# Shaping a nanobody against a DsrE/DsrF-like protein

The target is a DsrE/DsrF-like family protein from Micrococcaceae, or possibly one domain of it. The site combines strands, loops and neighbouring helices, and offers nonpolar side chains, backbone groups and a few charges.

Target sequence: MTWRLLLHLAGPGTEPFPDVATALQVARNAHERMSDTIVEVIVQGPSVSQLAADGKHAPDIAALHGIPGICITACANSLHAAGLAPDALVEGVAVVPAAIAHLAQRQHDGAAYVRL

Starting nanobody (VHH) sequence: QVQLVESGGGLVQAGGSLRLSCAASGSDLHARTRGWYRQAPGKQRELVAAISSTGRTYYADSVKGRFTISRGNAKNTVYLQMNSLSVEDTAVYYCAATPFFGPRAWSIPDLYDYWGQGTQVTVSS

Computed backbone of the complex, before any changes:
Amino acid sequence: MTWRLLLHLAGPGTEPFPDVATALQVARNAHERMSDTIVEVIVQGPSVSQLAADGKHAPDIAALHGIPGICITACANSLHAAGLAPDALVEGVAVVPAAIAHLAQRQHDGAAYVRL
Amino acid sequence: QVQLVESGGGLVQAGGSLRLSCAASGSDLHARTRGWYRQAPGKQRELVAAISSTGRTYYADSVKGRFTISRGNAKNTVYLQMNSLSVEDTAVYYCAATPFFGPRAWSIPDLYDYWGQGTQVTVSS
């Protein structure tokens, strides 16, 4: 039975708060330990800048290309606020107009939600 | 509301060609991978081809060299050029969009958020 886990990264992304690398490690751990789970990492707020193709997290994000069932999604409103165009993101990062609306719809459809 | 609408299906003689189009409306899907699936009578829905937001493509072995997936200039329309068609290509063809990346993910229908209604392609001998 396939079910969905939402991991919401909405903090500043600087210590002591989790960054994109931490979020991706949590996603990999969850995916490995829970068979038939789709894991979606939703990035909102200042941490969206960590999804840039020229950033230090680019290799960690690109590694998801080999893992079917983990995706990472950026909030377009947050990207706009950060001045980051969608084509400046690591290949494979998805975009939704508003993270909160996306999270609400997913939970209405039965997804589990965890704030990181 | 996001809607995907297929067009270009129909009846074609074996050896012929068709070009399918998939238009997206109601939201910008250019950051998503777009895929074409097909379902023949009595068979499960199967991936035919996929194209990422940056133009990376994948093809099922059964269509390699005959089918080409592409994006239009506006990036919200995706095309499937189907050449050298045979009776085995007869199916309903669906376009779809997914936030997941990579050929393994693209072959998993449950990972697609949006699906079109389908267009019939019938290849006569």
């Amino acid at each position: 039975m396939t079910w969905r886990l939402l991991l919401h990264l909405a903090g500043p992304g600087t210590e002591p708060f989790p960054d994109v690398a931490t979020a991706l490690q949590v996603a990999r751990n969850a995916h490995e330990r829970m068979s038939d789970t789709i894991v979606e990492v939703i990035v909102q707020g200042p941490s969206v800048s960590q999804l840039a193709a020229d950033g230090k997290h680019a290799p960690d994000i690109a590694a998801l290309h080999g893992i079917p069932g983990i995706c990472i999604t950026a909030c377009a409103n947050s990207l706009h606020a950060a001045g980051l165009a969608p084509d400046a993101l690591v290949e494979g990062v998805a975009v939704v107009p508003a993270a909160i609306a996306h999270l609400a719809q997913r939970q209405h459809d039965g997804a589990a939600y965890v704030r990181l | 509301q996001v809607q995907l609408v297929e067009s270009g299906g129909g009846l074609v003689q074996a050896g012929g060609s068709l070009r399918l189009s998939c238009a997206a409306s109601g939201s910008d899907l250019h950051a998503r991978t777009r895929g074409w699936y097909r379902q023949a009578p009595g068979k499960q829905r199967e991936l035919v081809a996929a194209i990422s937001s940056t133009g990376r493509t994948y093809y099922a072995d059964s269509v390699k060299g005959r089918f080409t997936i592409s994006r239009g200039n506006a990036k919200n329309t995706v095309y499937l050029q189907m050449n050298s068609l045979s009776v085995e290509d007869t199916a309903v063809y669906y376009c779809a969009a997914t936030p997941f990346f990579g050929p393994r993910a693209w072959s998993i229908p449950d990972l697609y958020d949006y699906w079109g209604q389908g267009t019939q392609v019938t290849v006569s001998s």

Numbering runs sequentially along each chain and follows no antibody scheme. None of these binders has been made or tested, so all structures and outcomes are predictions. Each variant is built on the best design so far, called the template, and compared with it.

## 1. H30→W

What happens when a histidine in CDR1 becomes a bulkier tryptophan? Predicted affinity falls with H30→W, and the template stays. H30 only grazes target P86, and the tryptophan variant cannot be placed with confidence, so the contacts offer no explanation.

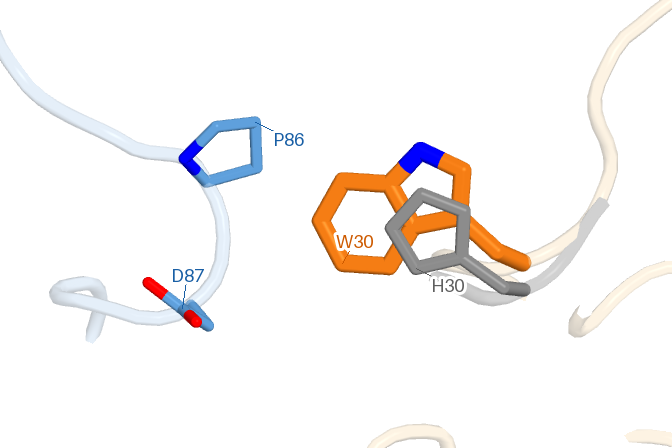
H30→W beside target P86 and D87, with the old side chain in gray, the new one in orange and target residues in blue. The close-ups each come from a single predicted structure, whose polar contacts are dashed; only those that persist from model to model count as bonds in the text.

## 2. D110→Y

How does an aromatic ring fare in place of an acid in CDR3? D110→Y scores below the template and is dropped. The aspartate lies at the fringe of target T2, R4 and I38. Its negative charge may suit the nearby arginine, but the variant has no reliable pose to check this against.

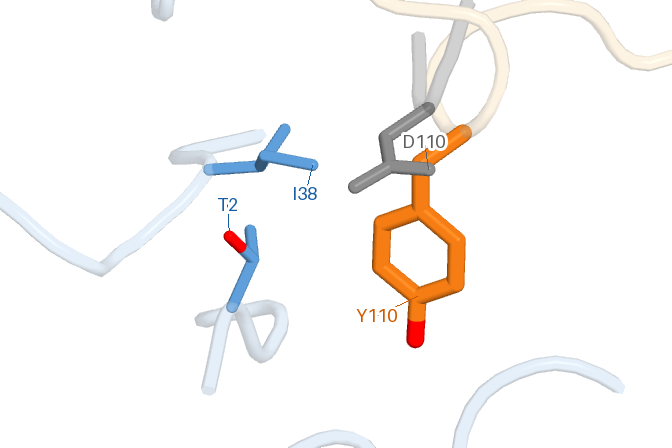
D110→Y with target T2 and I38.

## 3. F101→W

What does a larger ring do at position 101 of CDR3? F101→W gives a poorer predicted binder. The phenylalanine, which stays, rests against target H65, E91 and G92. Tryptophan may fit that surface less well, though its placement is uncertain.

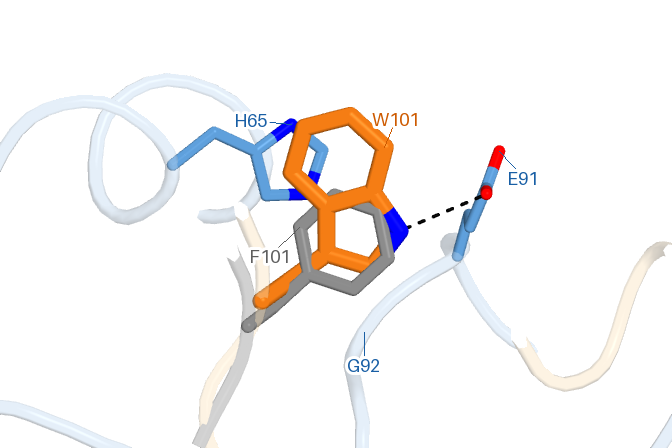
F101→W with target H65, E91 and G92.

## 4. A31→G

What follows from removing a methyl group in CDR1? With A31→G the modelled interaction gets much stronger, and this variant becomes the template.

A31 lies against target V95, whereas glycine only brushes target V93 and A94. The gains appear next door: binder H30 now sits against target P86, hydrogen bonds to its backbone, and forms a backbone-to-backbone hydrogen bond with target V95. Glycine's small size and flexibility probably let the loop settle against the target strand. A mutation can matter through what it lets a neighbour do.

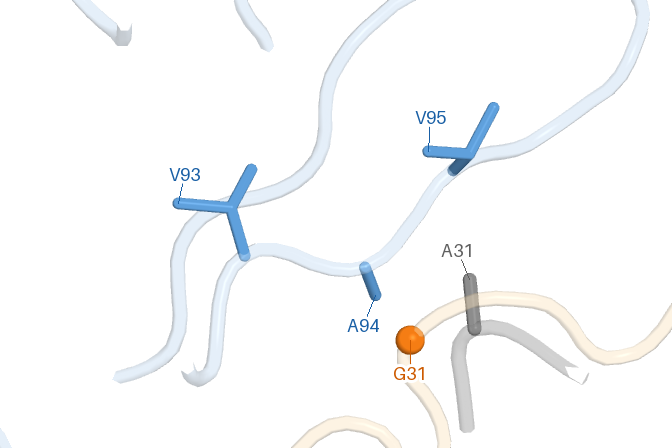
A31→G with target V93, A94 and V95.

## 5. F101→W

How does tryptophan at 101 fare on the template carrying G31? F101→W is again predicted to be damaging and is left out. This time the variant can be placed, and the new ring meets target H65, E91 and G92 just as phenylalanine does. However, binder R56 loses its salt bridge to target E91, which suggests that the extra bulk disturbs that pairing.

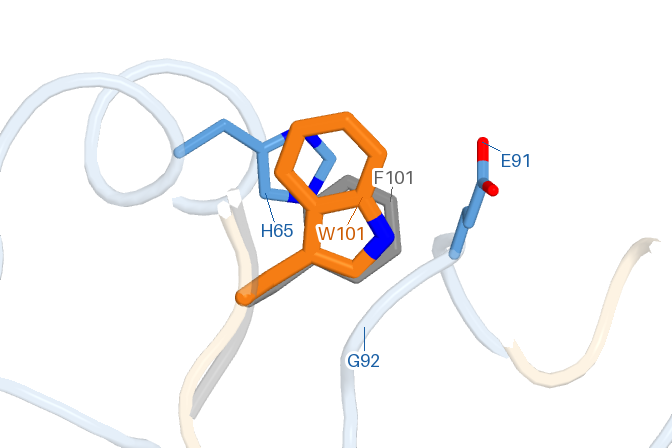
F101→W on the G31 template, with target H65, E91 and G92.

## 6. F100→I

Can a branched aliphatic side chain stand in for the adjacent CDR3 phenylalanine? Predicted affinity falls sharply with F100→I, so F100 stays. Its ring spans target I38, G69, I70 and C71, while the variant finds no dependable pose. Isoleucine is also hydrophobic, but it probably lacks the breadth to cover this patch.

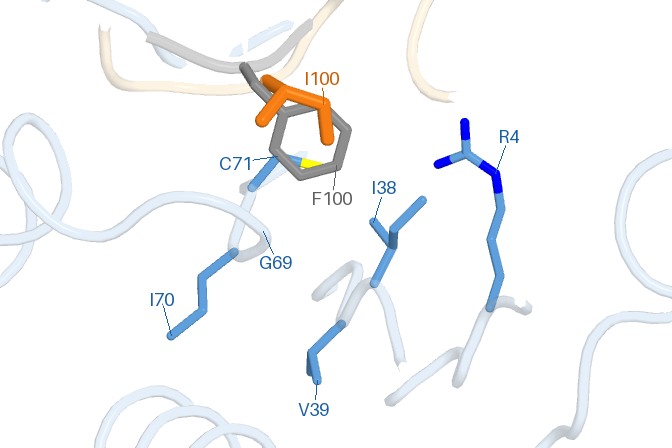
F100→I with target I38, G69, I70 and C71.

## 7. L111→M

What does a longer, more flexible side chain do at position 111 of CDR3? L111→M scores below the template and is not kept.

Leucine contacts target I38 and G69, and methionine adds target P68. Binder D110 also gains a hydrogen bond to target T2, and binder D113 closes up against target R106. However, binder H30 loses its hydrogen bond to the backbone of target P86. That loss, or the cost of ordering a flexible chain, may outweigh the added contacts.

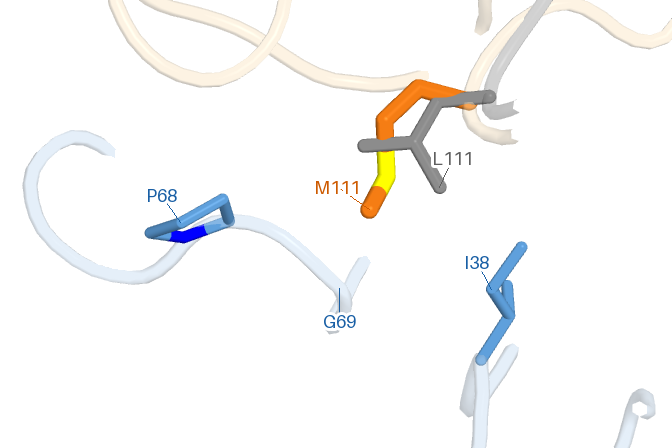
L111→M with target I38, P68 and G69.

## 8. R56→K

Does it matter which positive side chain occupies position 56 of CDR2? R56→K is predicted to be tolerated, with no clear gain, and the template keeps arginine. Both residues form a salt bridge with target E91, so the charge seems to count for more than the group carrying it.

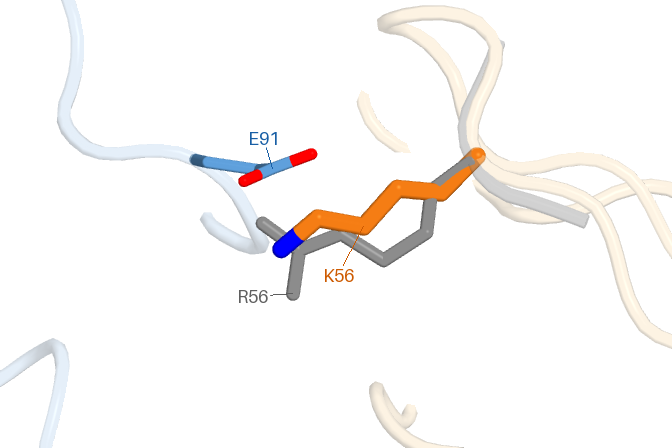
R56→K with target E91.

## 9. F100→L

How does leucine, which branches further from the backbone than isoleucine, serve at 100? F100→L makes a far poorer predicted binder and is discarded. No trustworthy pose emerges to replace the ring's contacts with target I38, G69, I70 and C71. Since moving the branch does not help, the flat aromatic face is probably what matters.

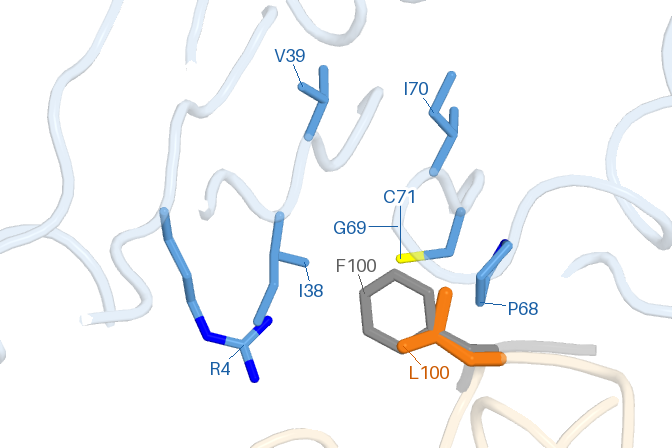
F100→L with target I38, G69, I70 and C71.

## 10. T54→R

What happens when a short polar residue in CDR2 becomes long and positive? Predicted affinity rises with T54→R, which joins G31 in the template.

Threonine touches target E91 and hydrogen bonds to it. Arginine gives up that bond but still lies along E91, and it reaches the backbone of target D87 and L89. Meanwhile, binder H30 trades its hydrogen bond to target P86 for one to D87. The benefit plausibly comes from arginine's reach and its ability to donate hydrogen bonds to backbone carbonyls.

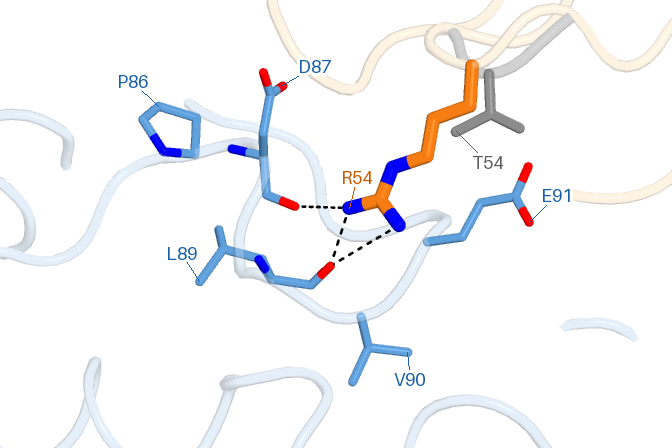
T54→R with target P86, D87, L89 and E91.

## 11. G102→H

What is the effect of giving a CDR3 glycine a side chain? The modelled interaction gets weaker with G102→H, so glycine stays.

Glycine scarcely meets target H65, whereas histidine leans on target G66, I67 and P68. Elsewhere, binder R32 leaves target R106 for A94 and the V95 backbone, and binder R54 gains a salt bridge with target E91. Hydrogen bonds are lost from binder S52 to target E91 and from R54 to the backbone of target D87. These mixed changes do not clearly explain the result.

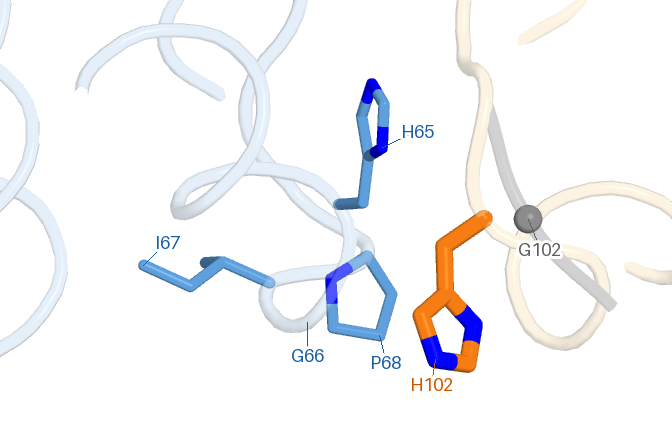
G102→H with target H65, G66, I67 and P68.

## 12. G102→K

How does a slender, charged side chain fare in the same place? G102→K scores far below the template and is rejected. Glycine sits at the edge of target H65, and the lysine variant cannot be positioned reliably. Together with the histidine result, this suggests that the loop needs glycine's compactness or backbone freedom here.

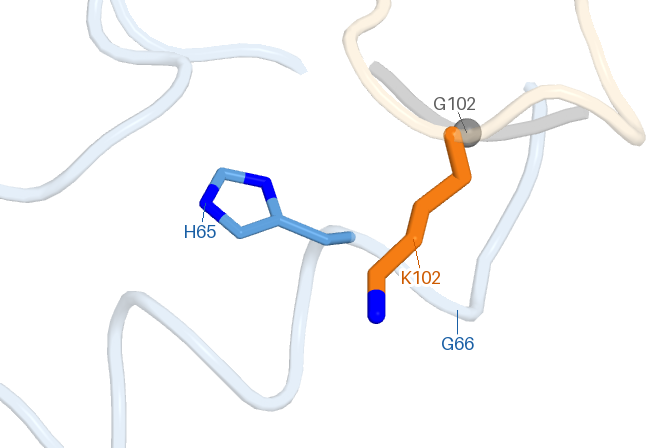
G102→K with target H65 and G66.

## 13. L111→G

What if position 111 has no side chain at all? L111→G is predicted to be severely damaging, and leucine remains. In this template it nestles against target I38 and P68, while glycine only skims target R4 and I38. Lost nonpolar contact and a looser loop are both likely costs. Methionine also scores below leucine, so shape seems to matter too.

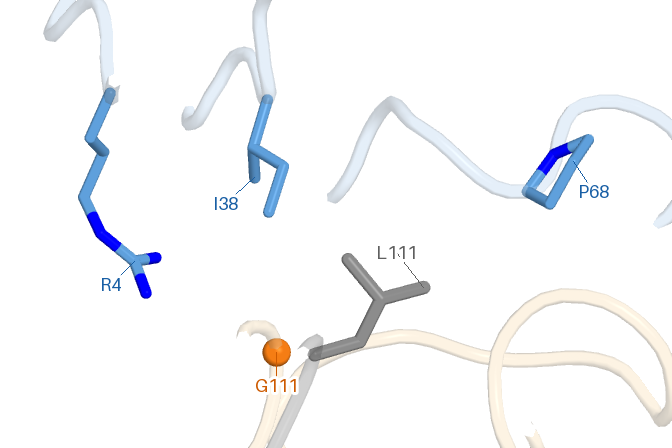
L111→G with target R4, I38 and P68.

## 14. F100→I

With R54 in the template, how does isoleucine at 100 compare? F100→I again makes the modelled interaction much weaker and is dropped. There is now a pose to inspect: isoleucine keeps contact with target G69 and C71 but loses I38 and I70. This supports the idea that the ring spans a patch too wide for either aliphatic replacement.

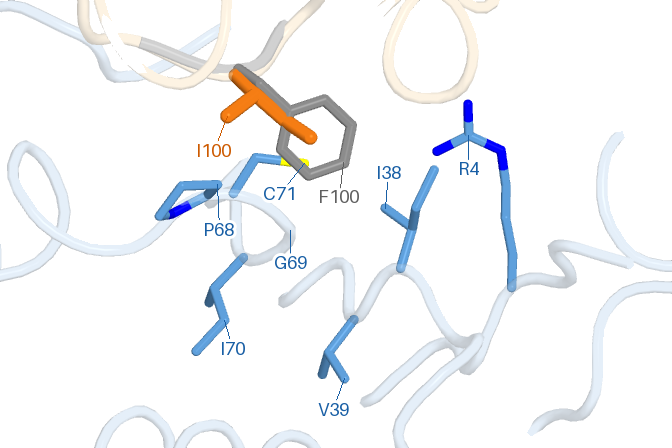
F100→I on the R54 template, with target I38, G69, I70 and C71.

## 15. I108→L

Does the branching pattern matter at position 108 of CDR3? Predicted affinity is essentially unchanged by I108→L, and isoleucine is retained. Either isomer rests on target P68, so this contact appears undemanding about exact shape.

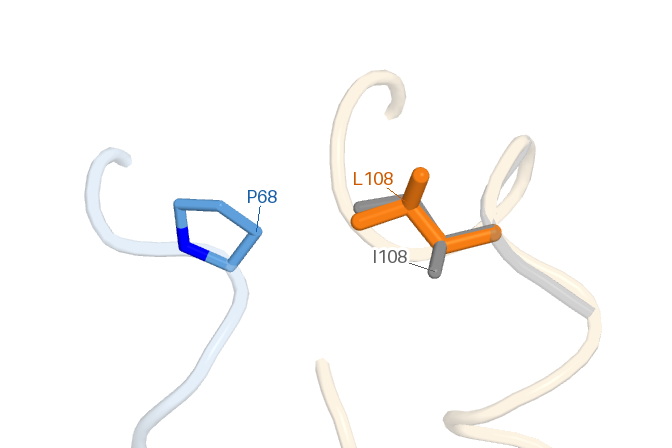
I108→L with target P68.

## 16. R32→W

What comes of exchanging a positive charge in CDR1 for a large neutral ring? R32→W gives a better predicted binder and is carried forward.

Binder R32 sits close to target R106, a charge of the same sign. Tryptophan removes that pairing, lies against target A94 and hydrogen bonds to the backbone of target V95. Binder H30 loses its hydrogen bond to target D87, and binder L111 its contact with target P68. Reduced repulsion and the new contacts probably outweigh these losses, although their separate contributions are unknown.

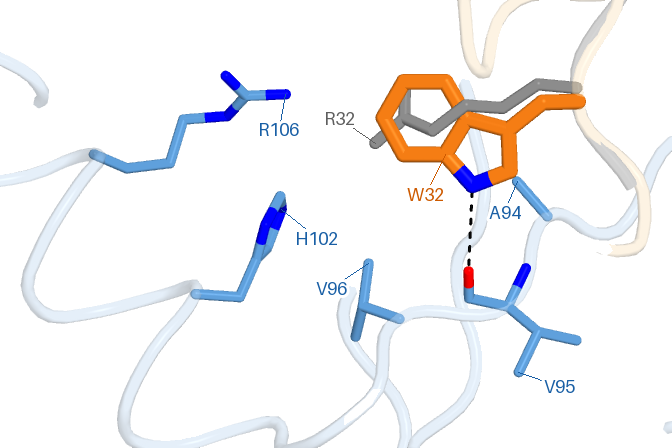
R32→W with target A94, V95 and R106.

## The final design and what the target favors

The best design carries A31→G + T54→R + R32→W. It scores far above the start, and its interface is predicted with confidence.

Final sequence: QVQLVESGGGLVQAGGSLRLSCAASGSDLHGWTRGWYRQAPGKQRELVAAISSRGRTYYADSVKGRFTISRGNAKNTVYLQMNSLSVEDTAVYYCAATPFFGPRAWSIPDLYDYWGQGTQVTVSS

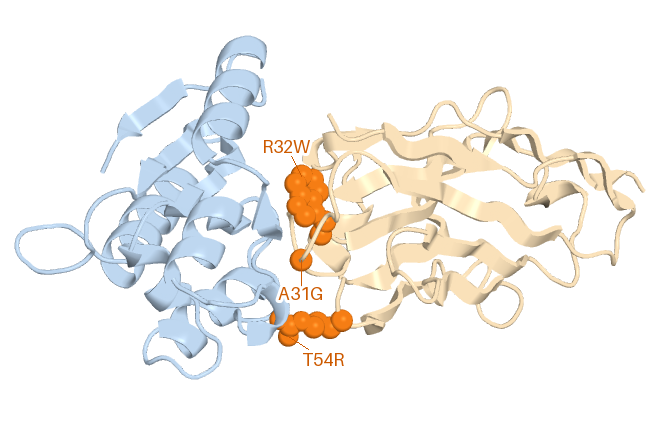
The final complex, with the target in pale blue, the binder in pale orange and side chains that differ from the start as orange spheres.

In CDR1, the predictions favor a close approach to the target strand around V95. Binder H30 and W32 hydrogen bond to its backbone, with glycine between them. In CDR2, they favor arginine at 54 to reach the backbone of target D87 and L89, and either arginine or lysine at 56 to pair with target E91.

In CDR3, they favor phenylalanine at 100 across target I38 and G69 to C71, phenylalanine at 101 against target H65, E91 and G92, glycine at 102, and leucine at 111 on target I38. Position 108 accepts isoleucine or leucine. Binder P99, R104 and A105 also contact the target, and binder D113 pairs with target R106, but no variant probes them.

The predictions argue against tryptophan at binder positions 30 and 101, tyrosine at 110, isoleucine or leucine at 100, long or bulky side chains at 102, glycine or methionine at 111, and a positive charge at 32 facing target R106.